A binder at this site on phosphoribosylglycinamide formyltransferase 1 from Bacteroidota had to cover a hydrophobic patch while satisfying the charges around it, a cluster of carboxylates on one side and a lysine and an arginine on the other. All structures and binding effects described here were computed, and none was measured.

The target sequence was: MNKEIKSFAIYCSQGASRVLKFYADNSNLAKYSPSIVIYDGNRIDVIQQLKYLFSERLILFNYDGLTSEQKSKINSVTSLFIHEQLNAHNIDFLLCFGERILKKNLINAYFNRLINFHPSILPSFKGLAAIDQALNYNAALLGNTAHYIDEGVDTGRIIIQTAMLKEDFESYEDVLELQLPMIKIILRDLLNYLITSDEIFEDIKERRKSFIMPLHCDIK

The starting minibinder, 94 residues long, was: MSEEYKIMRKVLKKFKPSLEGMLEALKELAKALMEEDKKTGKITPKKFRKMLIKLIIYMVADMIVEDKILTEEDIKRIAKLVKKLLKEFKKLKK

The predicted pose of the binder on its target:
């Protein structure tokens, strides 16, 4: 049976912190190299760091070059740009860390191939400021959910979740850094399963839907 | 990037993703955090425990990537070591 190598892209915004932290480990860059990285921010320091890691694989979205009408439709404009880059580079799946809401044409064309990382234990605390929502609600657990993107806000099928005790919270980074091992597990599964069809993606999704590796610890 | 995180990353690189590697990595991380606290005084028992747990989560992910499994007995051994290391750290803070 011939193996088929799959490719992935990354979409990131703002500080790109999860991406920069993940690839600060050189072994991750060697093992889990993206075909392209799309950045839609304008922070020079972040662009310099991404360029250092990814060089010609870095693709910059030029917000400042947009017309006023395009800026008023930024989610649609950004979604179209991402869609064009995924097609042009024959991308199999996308890891989404960016801030823009992806639109229906992209979602439909890349069904079960777009993965978001949300900083709550879904289905709880959807939408913006999810960590603050959980803290304000006095939730006992904080965590993250990796899930497929659909047309809803944080409603797509769950791939994997992490959890931590709320009592251990000192900063948002305590929660967000738990996404780094999730990225590694997801990339291992998707790159090593020799994905040749949507049926294989559906099988991976079903096997991983309930995977949770919360550290149960009797050390308190 | 915090100094504790940098220390943890160095430890992660040193040890293979296995039960025995994890037990040794926990000991080395605890030692390095104790030495860092001697210099700075900035590591609380809460942060010490959080860093040990984070190391475990990262190494579990590495083990999963290599199709390795932790048994219930393995988890008990890990928990026992973490309790011991935390107790040692709390004594040093007194």
């Amino acid at each position: 049976m011939n193996k088929e190598i799959k490719s992935f892209a990354i979409y990131c915004s703002q500080g790109a912190s999860r991406v920069l932290k993940f690839y600060a480990d050189n072994s991750n860059l060697a093992k889990y190299s993206p075909s392209i990285v799309i950045y839609d921010g304008n922070r020079i320091d972040v662009i310099q760091q991404l360029k250092y890691l990814f060089s010609e694989r870095l693709i910059l979205f030029n917000y400042d070059g947009l017309t006023s009408e395009q800026k008023s439709k930024i989610n649609s404009v950004t979604s179209l740009f991402i869609h064009e880059q995924l097609n042009a580079h024959n991308i199999d799946f996308l890891l989404c860390f960016g801030e823009r809401i992806l639109k229906k044409n992209l979602i439909n064309a890349y069904f079960n191939r777009l993965i978001n990382f949300h900083p709550s234990i879904l289905p709880s605390f959807k939408g913006l400021a999810a960590i603050d929502q959980a803290l304000n609600y006095n939730a006992a657990l904080l965590g993250n959910t990796a899930h497929y993107i659909d047309e809803g806000v944080d409603t797509g099928r769950i791939i994997i979740q992490t959890a931590m005790l709320k009592e251990d919270f000192e900063s948002y980074e305590d929660v967000l850094e738990l996404q780094l091992p999730m990225i590694k597990i997801i990339l291992r599964d998707l790159l090593n399963y020799l994905i040749t069809s949507d049926e294989i993606f559906e099988d991976i999704k079903e096997r991983r839907k309930s995977f949770i590796m919360p550290l149960h610890c009797d050390i308190k | 990037m915090s100094e504790e995180y940098k220390i943890m990353r160095k430890v992660l690189k040193k040890f293979k993703p296995s039960l025995e590697g994890m037990l040794e990595a926990l000991k080395e991380l605890a030692k390095a955090l104790m030495e860092e606290d001697k210099k700075t005084g900035k590591i609380t028992p809460k942060k010490f425990r959080k860093m040990l747990i984070k190391l475990i989560i990262y190494m579990v992910a590495d083990m999963i990537v290599e199709d390795k499994i932790l048994t219930e007995e393995d988890i008990k051994r890990i928990a026992k070591l973490v309790k011991k290391l935390l107790k040692e750290f709390k004594k040093l803070k007194k």

The binder's third helix made most of the contacts. Its basic N-terminal part faced target D168, E170 and D174, its middle covered P181 and I185, and its far end reached K184 and R188. Each trial mutated the current lead, initially this starting design.

Trial 1 made K50->Q in helix 3, where the lysine formed salt bridges with target E170 and D174. The mutation was predicted to be tolerated, and the current lead stayed. Glutamine lost both bridges but kept the hydrogen bond to the backbone of target D168, suggesting that this particular charge was dispensable.

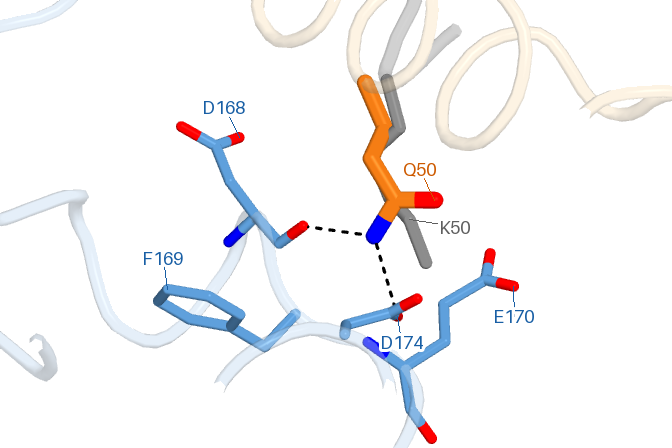
K50->Q near target D168, E170 and D174, with the old side chain gray, the new one orange and target residues blue. Only one of the repeated predictions is pictured each time, with dashes for its possible hydrogen bonds; the text counts only contacts that most of the models share.

Trial 2, K13->Q, changed a helix 1 lysine that only grazed target D25. It came out level in the prediction and was not kept. Glutamine made the same marginal contact, so there was probably little to gain or lose.

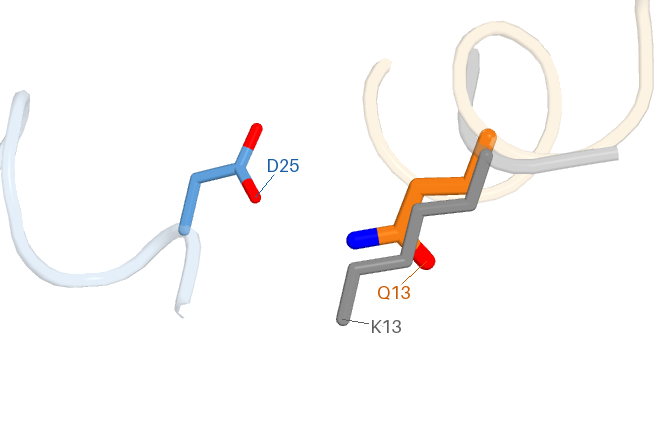
K13->Q beside target D25.

In trial 3, I64->L altered a residue late in helix 3 that rested against target I185 and F211. The calculation disfavored it and could not place the binder with confidence. Since the two side chains are isomers, shape seemed to matter here beyond hydrophobicity.

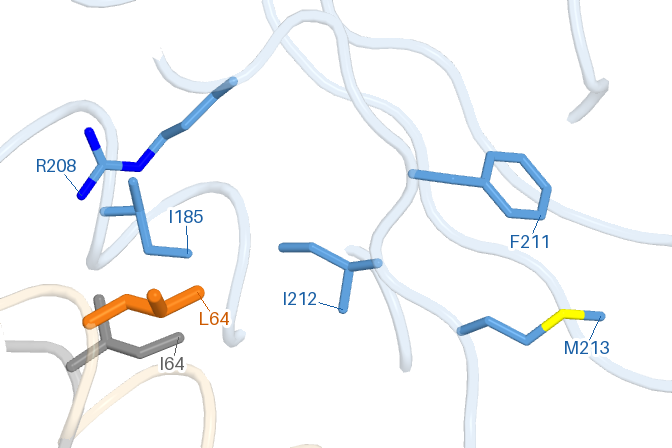
I64->L with target I185, F211 and M213.

Trial 4 made A61->Y, where a methyl group on helix 3 sat against target P181 and I185. This was predicted to be severely damaging. No reliable binding mode emerged, most likely because the ring could not fit where the two helices approached so closely.

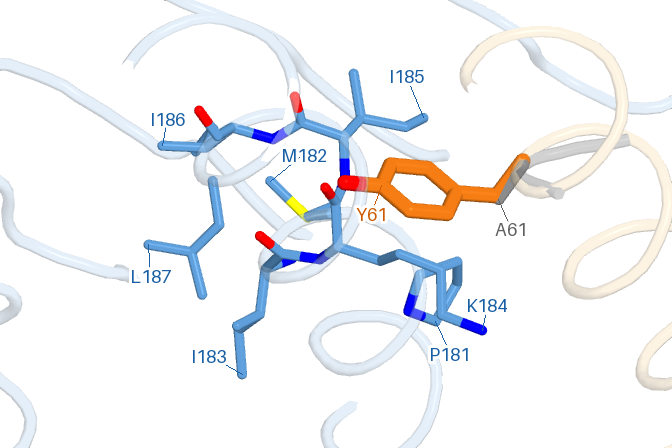
A61->Y, overlaid on the earlier design's pose, near target P181, K184 and I185.

Trial 5, I57->G, changed the residue one turn earlier, which contacted target P181. The variant came out far behind in the prediction, with its placement uncertain. Glycine removes a nonpolar side chain and tends to loosen helices, and either effect could have been responsible.

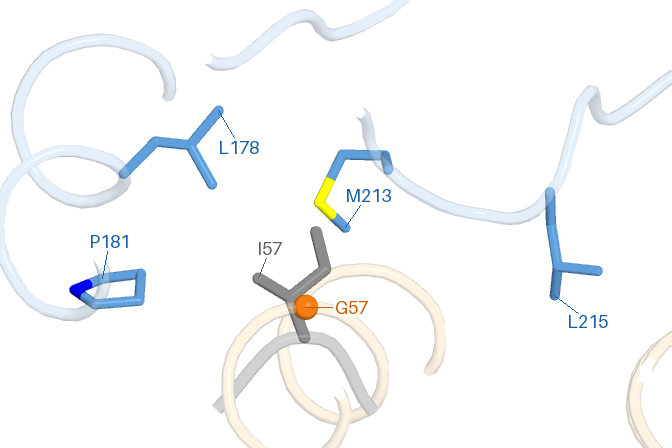
I57->G with target L178, P181 and M213.

Trial 6 combined Y5->H + A61->Q + D67->M. Y5 in helix 1 had touched target E177, A61 had met P181 and I185, and loop residue D67 had paired with target R188. The calculation strongly disfavored the set and gave no dependable complex. Crowding at position 61 was a plausible cause, though the other mutations could have contributed.

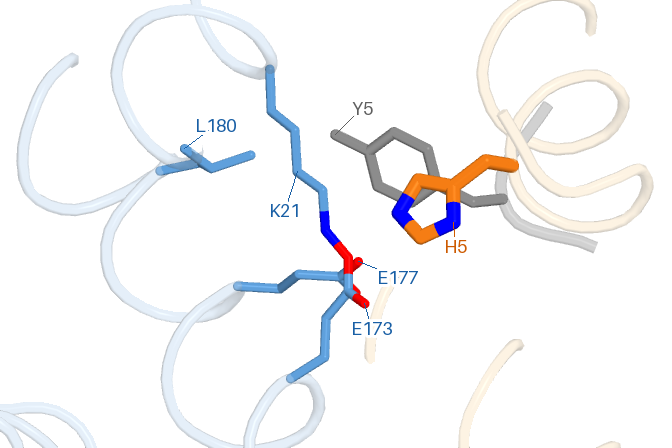
Y5->H, superimposed on the earlier design's pose, near target E173, E177 and L180.

Trial 7 made R9->K + A61->L + V65->L. R9 in helix 1 had hydrogen-bonded to the backbone of target A24, while A61 lay against target P181 and I185, and V65 against K184 and R188. Together they were predicted to be very damaging, and the docking became uncertain. Two larger side chains may have held helix 3 off the surface.

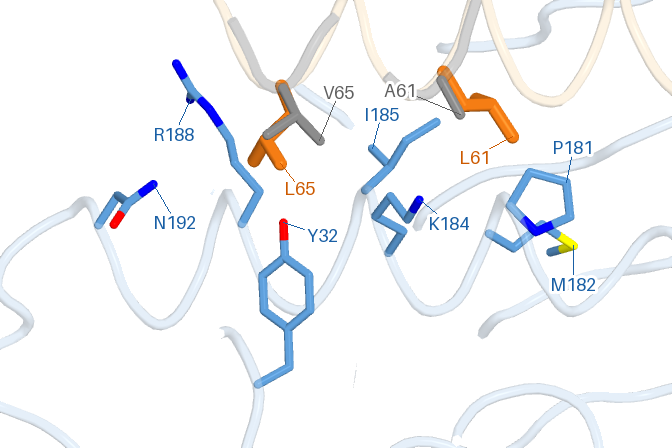
V65->L and A61->L, overlaid on the earlier design's pose, with target P181, K184, I185 and R188.

Trial 8, L19->F + I53->A + I69->E, changed residues in helix 2, helix 3 and a loop, none in consistent contact with the target. The calculation was indifferent, so the current lead remained. A53 now touched target L215, while the other two stayed out of the interface, which may explain the tolerance.

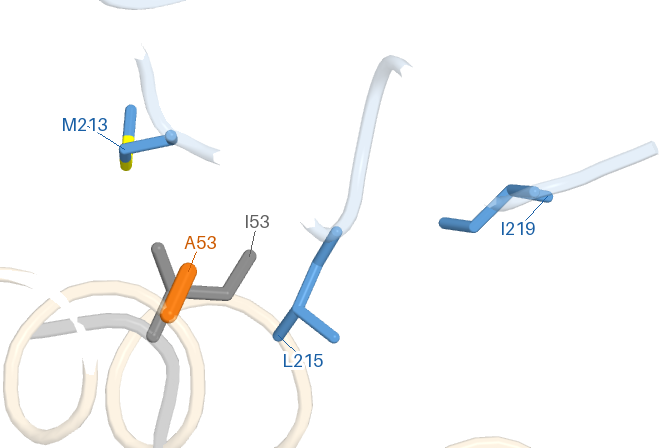
I53->A with target M213, L215 and I219.

In trial 9, R49->F replaced a helix 3 arginine that paired with target D168 and leaned on I219. It fell far behind in the prediction, without a trustworthy binding geometry. Phenylalanine cannot form a salt bridge, and that loss was the likely cause.

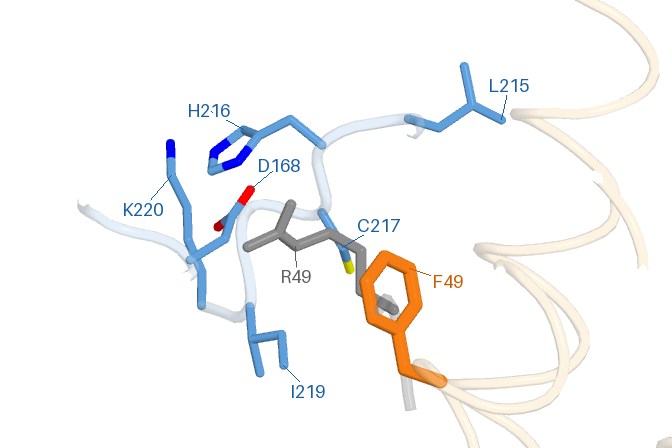
R49->F near target D168, H216 and I219.

Trial 10 made V60->Y at a helix 3 position with no persistent target contact. It was predicted to be advantageous and became the current lead. The tyrosine reached target F211, apparently extending the hydrophobic interface across a gap too wide for valine. Elsewhere, binder Y5 and K54 gained hydrogen bonds to target D174, and R9 replaced K54 as the salt-bridge partner of target E177.

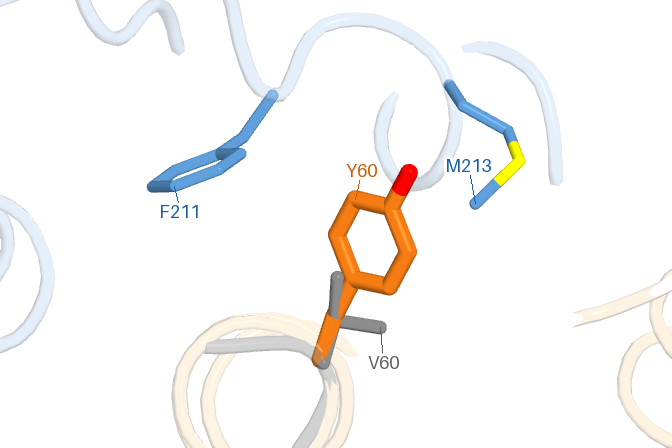
V60->Y with target F211 and M213.

Trial 11, Y58->L, changed a helix 3 tyrosine that hydrogen-bonded to target E177 and covered L180 and P181. The calculation disfavored it. Leucine retained only the P181 contact, and several nearby interactions rearranged, suggesting that this position needed a polar group as well as a packing surface.

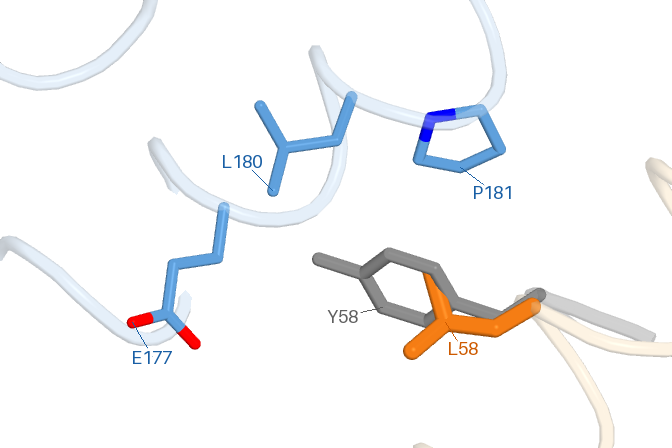
Y58->L with target E177, L180 and P181.

Trial 12 made K83->G in helix 4, where the lysine then lay against target I219. The variant came out behind in the prediction. Glycine made no lasting contact, and the links from binder Y5 to target D174 and from R9 to E177 disappeared. Lost packing or a more flexible helix could have accounted for this.

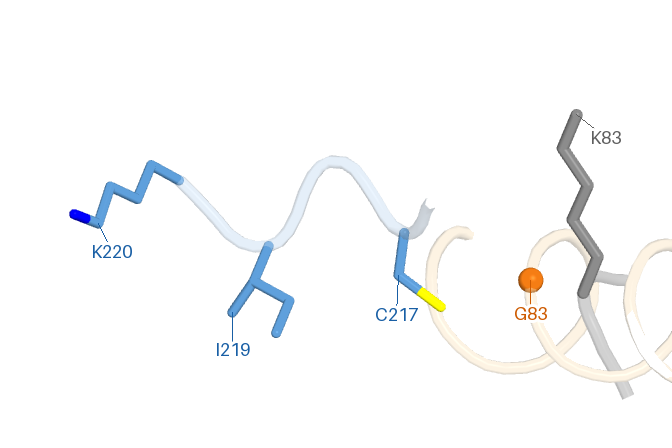
K83->G near target C217, I219 and K220.

Trial 13, R49->G, returned to the arginine paired with target D168. It was predicted to be highly damaging, leaving no well-defined complex. With both a large and a minimal replacement disfavored, loss of the arginine itself was a better explanation than crowding.

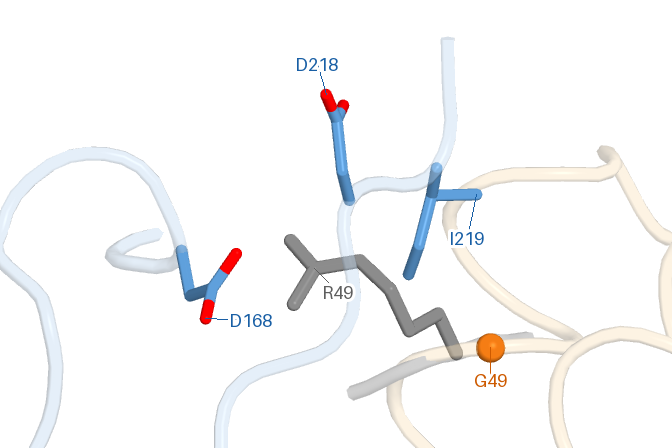
R49->G with target D168, D218 and I219.

Trial 14 combined I57->L + A61->L + D62->N along helix 3. In the current lead, I57 contacted target L178 and F211, A61 met P181 and I185, and D62 paired with K184. The set came out far behind, and the prediction could not settle on a placement. Every variant enlarging A61 had fared this way, consistent with a tight fit, although this trial did not separate the three mutations.

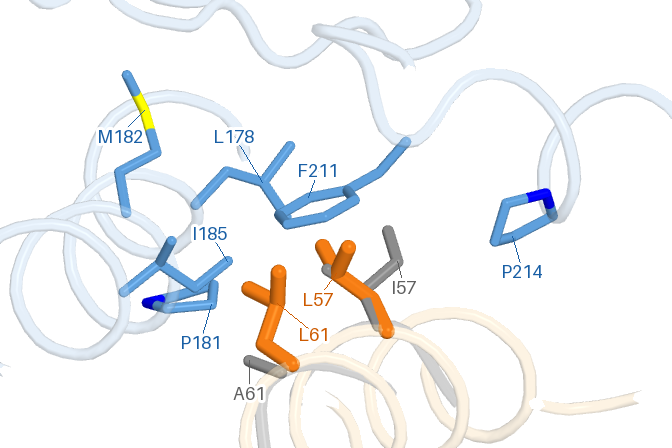
I57->L and A61->L, superimposed on the earlier design's pose, near target L178, P181, I185 and F211.

In trial 15, K54->F replaced a helix 3 lysine that lay along target D174 and hydrogen-bonded to its backbone. The calculation favored it, and it joined Y60 in the current lead. The ring still touched target D174 and also reached M164 and L178, probably burying nonpolar surface that lysine had left unused. Binder S2 also gained a backbone hydrogen bond to target E173.

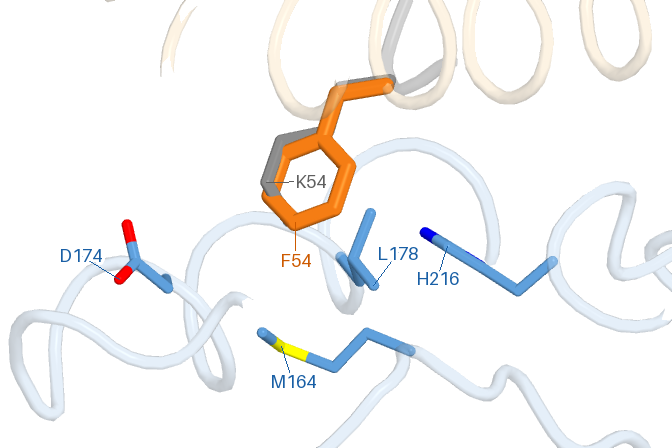
K54->F with target M164, D174 and L178.

Trial 16 made I53->R + Y58->H + D67->N. I53 had only brushed target H216, Y58 had engaged E177, L180 and P181, and D67 had formed a salt bridge with R188. The combination came out ahead in the prediction, and all three were carried forward. R53 paired with target E167 and D168, H58 kept the tyrosine's three partners, including a hydrogen bond to E177, and N67 hydrogen-bonded to R188. The new salt bridges in the acidic cluster were an attractive explanation, but none of these mutations was tested alone.

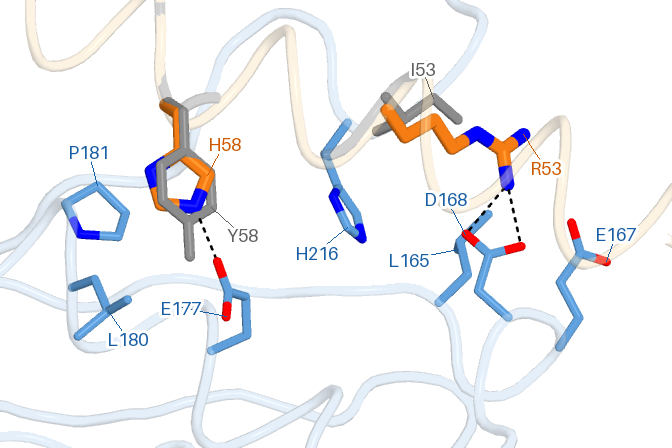
I53->R and Y58->H with target E167, D168, E177, L180 and P181.

Trial 17 combined Y5->K + T44->K + H58->F. Y5 had contacted target E173 and E177 and hydrogen-bonded to D174, loop residue T44 had skimmed target E170, and H58 had hydrogen-bonded to E177 while covering L180 and P181. The set was predicted to be damaging. K5 formed salt bridges with target D174 and E177, K44 found no stable partner, and F58 kept only P181. The resemblance to Y58->L pointed to position 58, without excluding the other mutations.

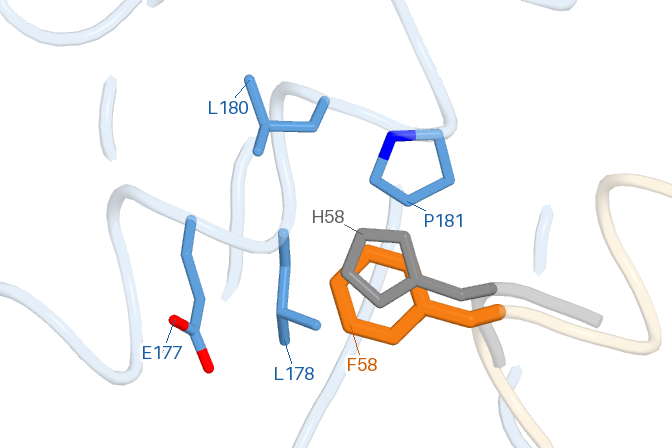
H58->F with target E177, L180 and P181.

The best design was the one from trial 16, carrying I53->R + K54->F + Y58->H + V60->Y + D67->N. It came out far ahead of the start in the prediction, with a confidently modelled interface.

Its sequence was: MSEEYKIMRKVLKKFKPSLEGMLEALKELAKALMEEDKKTGKITPKKFRKMLRFLIIHMYADMIVENKILTEEDIKRIAKLVKKLLKEFKKLKK

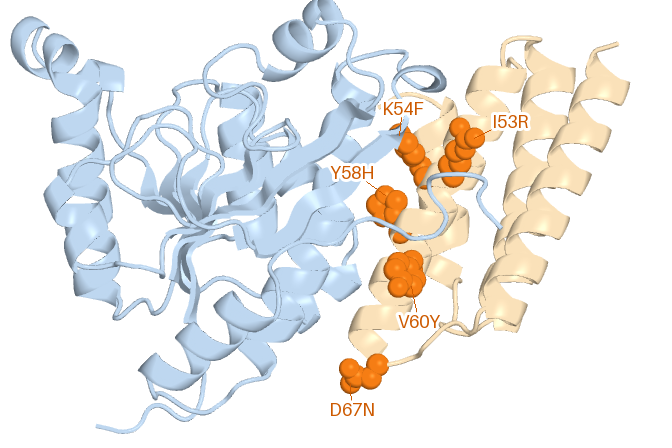
The final complex, with the target pale blue, the binder pale orange and side chains that differ from the start shown as orange spheres.

Against this target, the predictions favored a helix whose chemistry changed along its length to match the surface. At the acidic end, they favored arginine at binder position 49 against target D168, joined in the best design by R53, whereas the charge at 50 was optional. In the middle, they favored aromatic rings at 54 and 60, reaching target M164, L178 and F211, around a close-fitting core of binder I57, A61 and I64. Position 58 did best with a ring able to hydrogen-bond to target E177, either tyrosine or histidine. At the basic end, binder D62, V65 and N67 met target K184 and R188, though their individual contributions were not isolated. The changes to avoid, according to the calculation, were enlarging A61, replacing R49, putting leucine at 58 or 64, and introducing glycine at helical positions 57 or 83.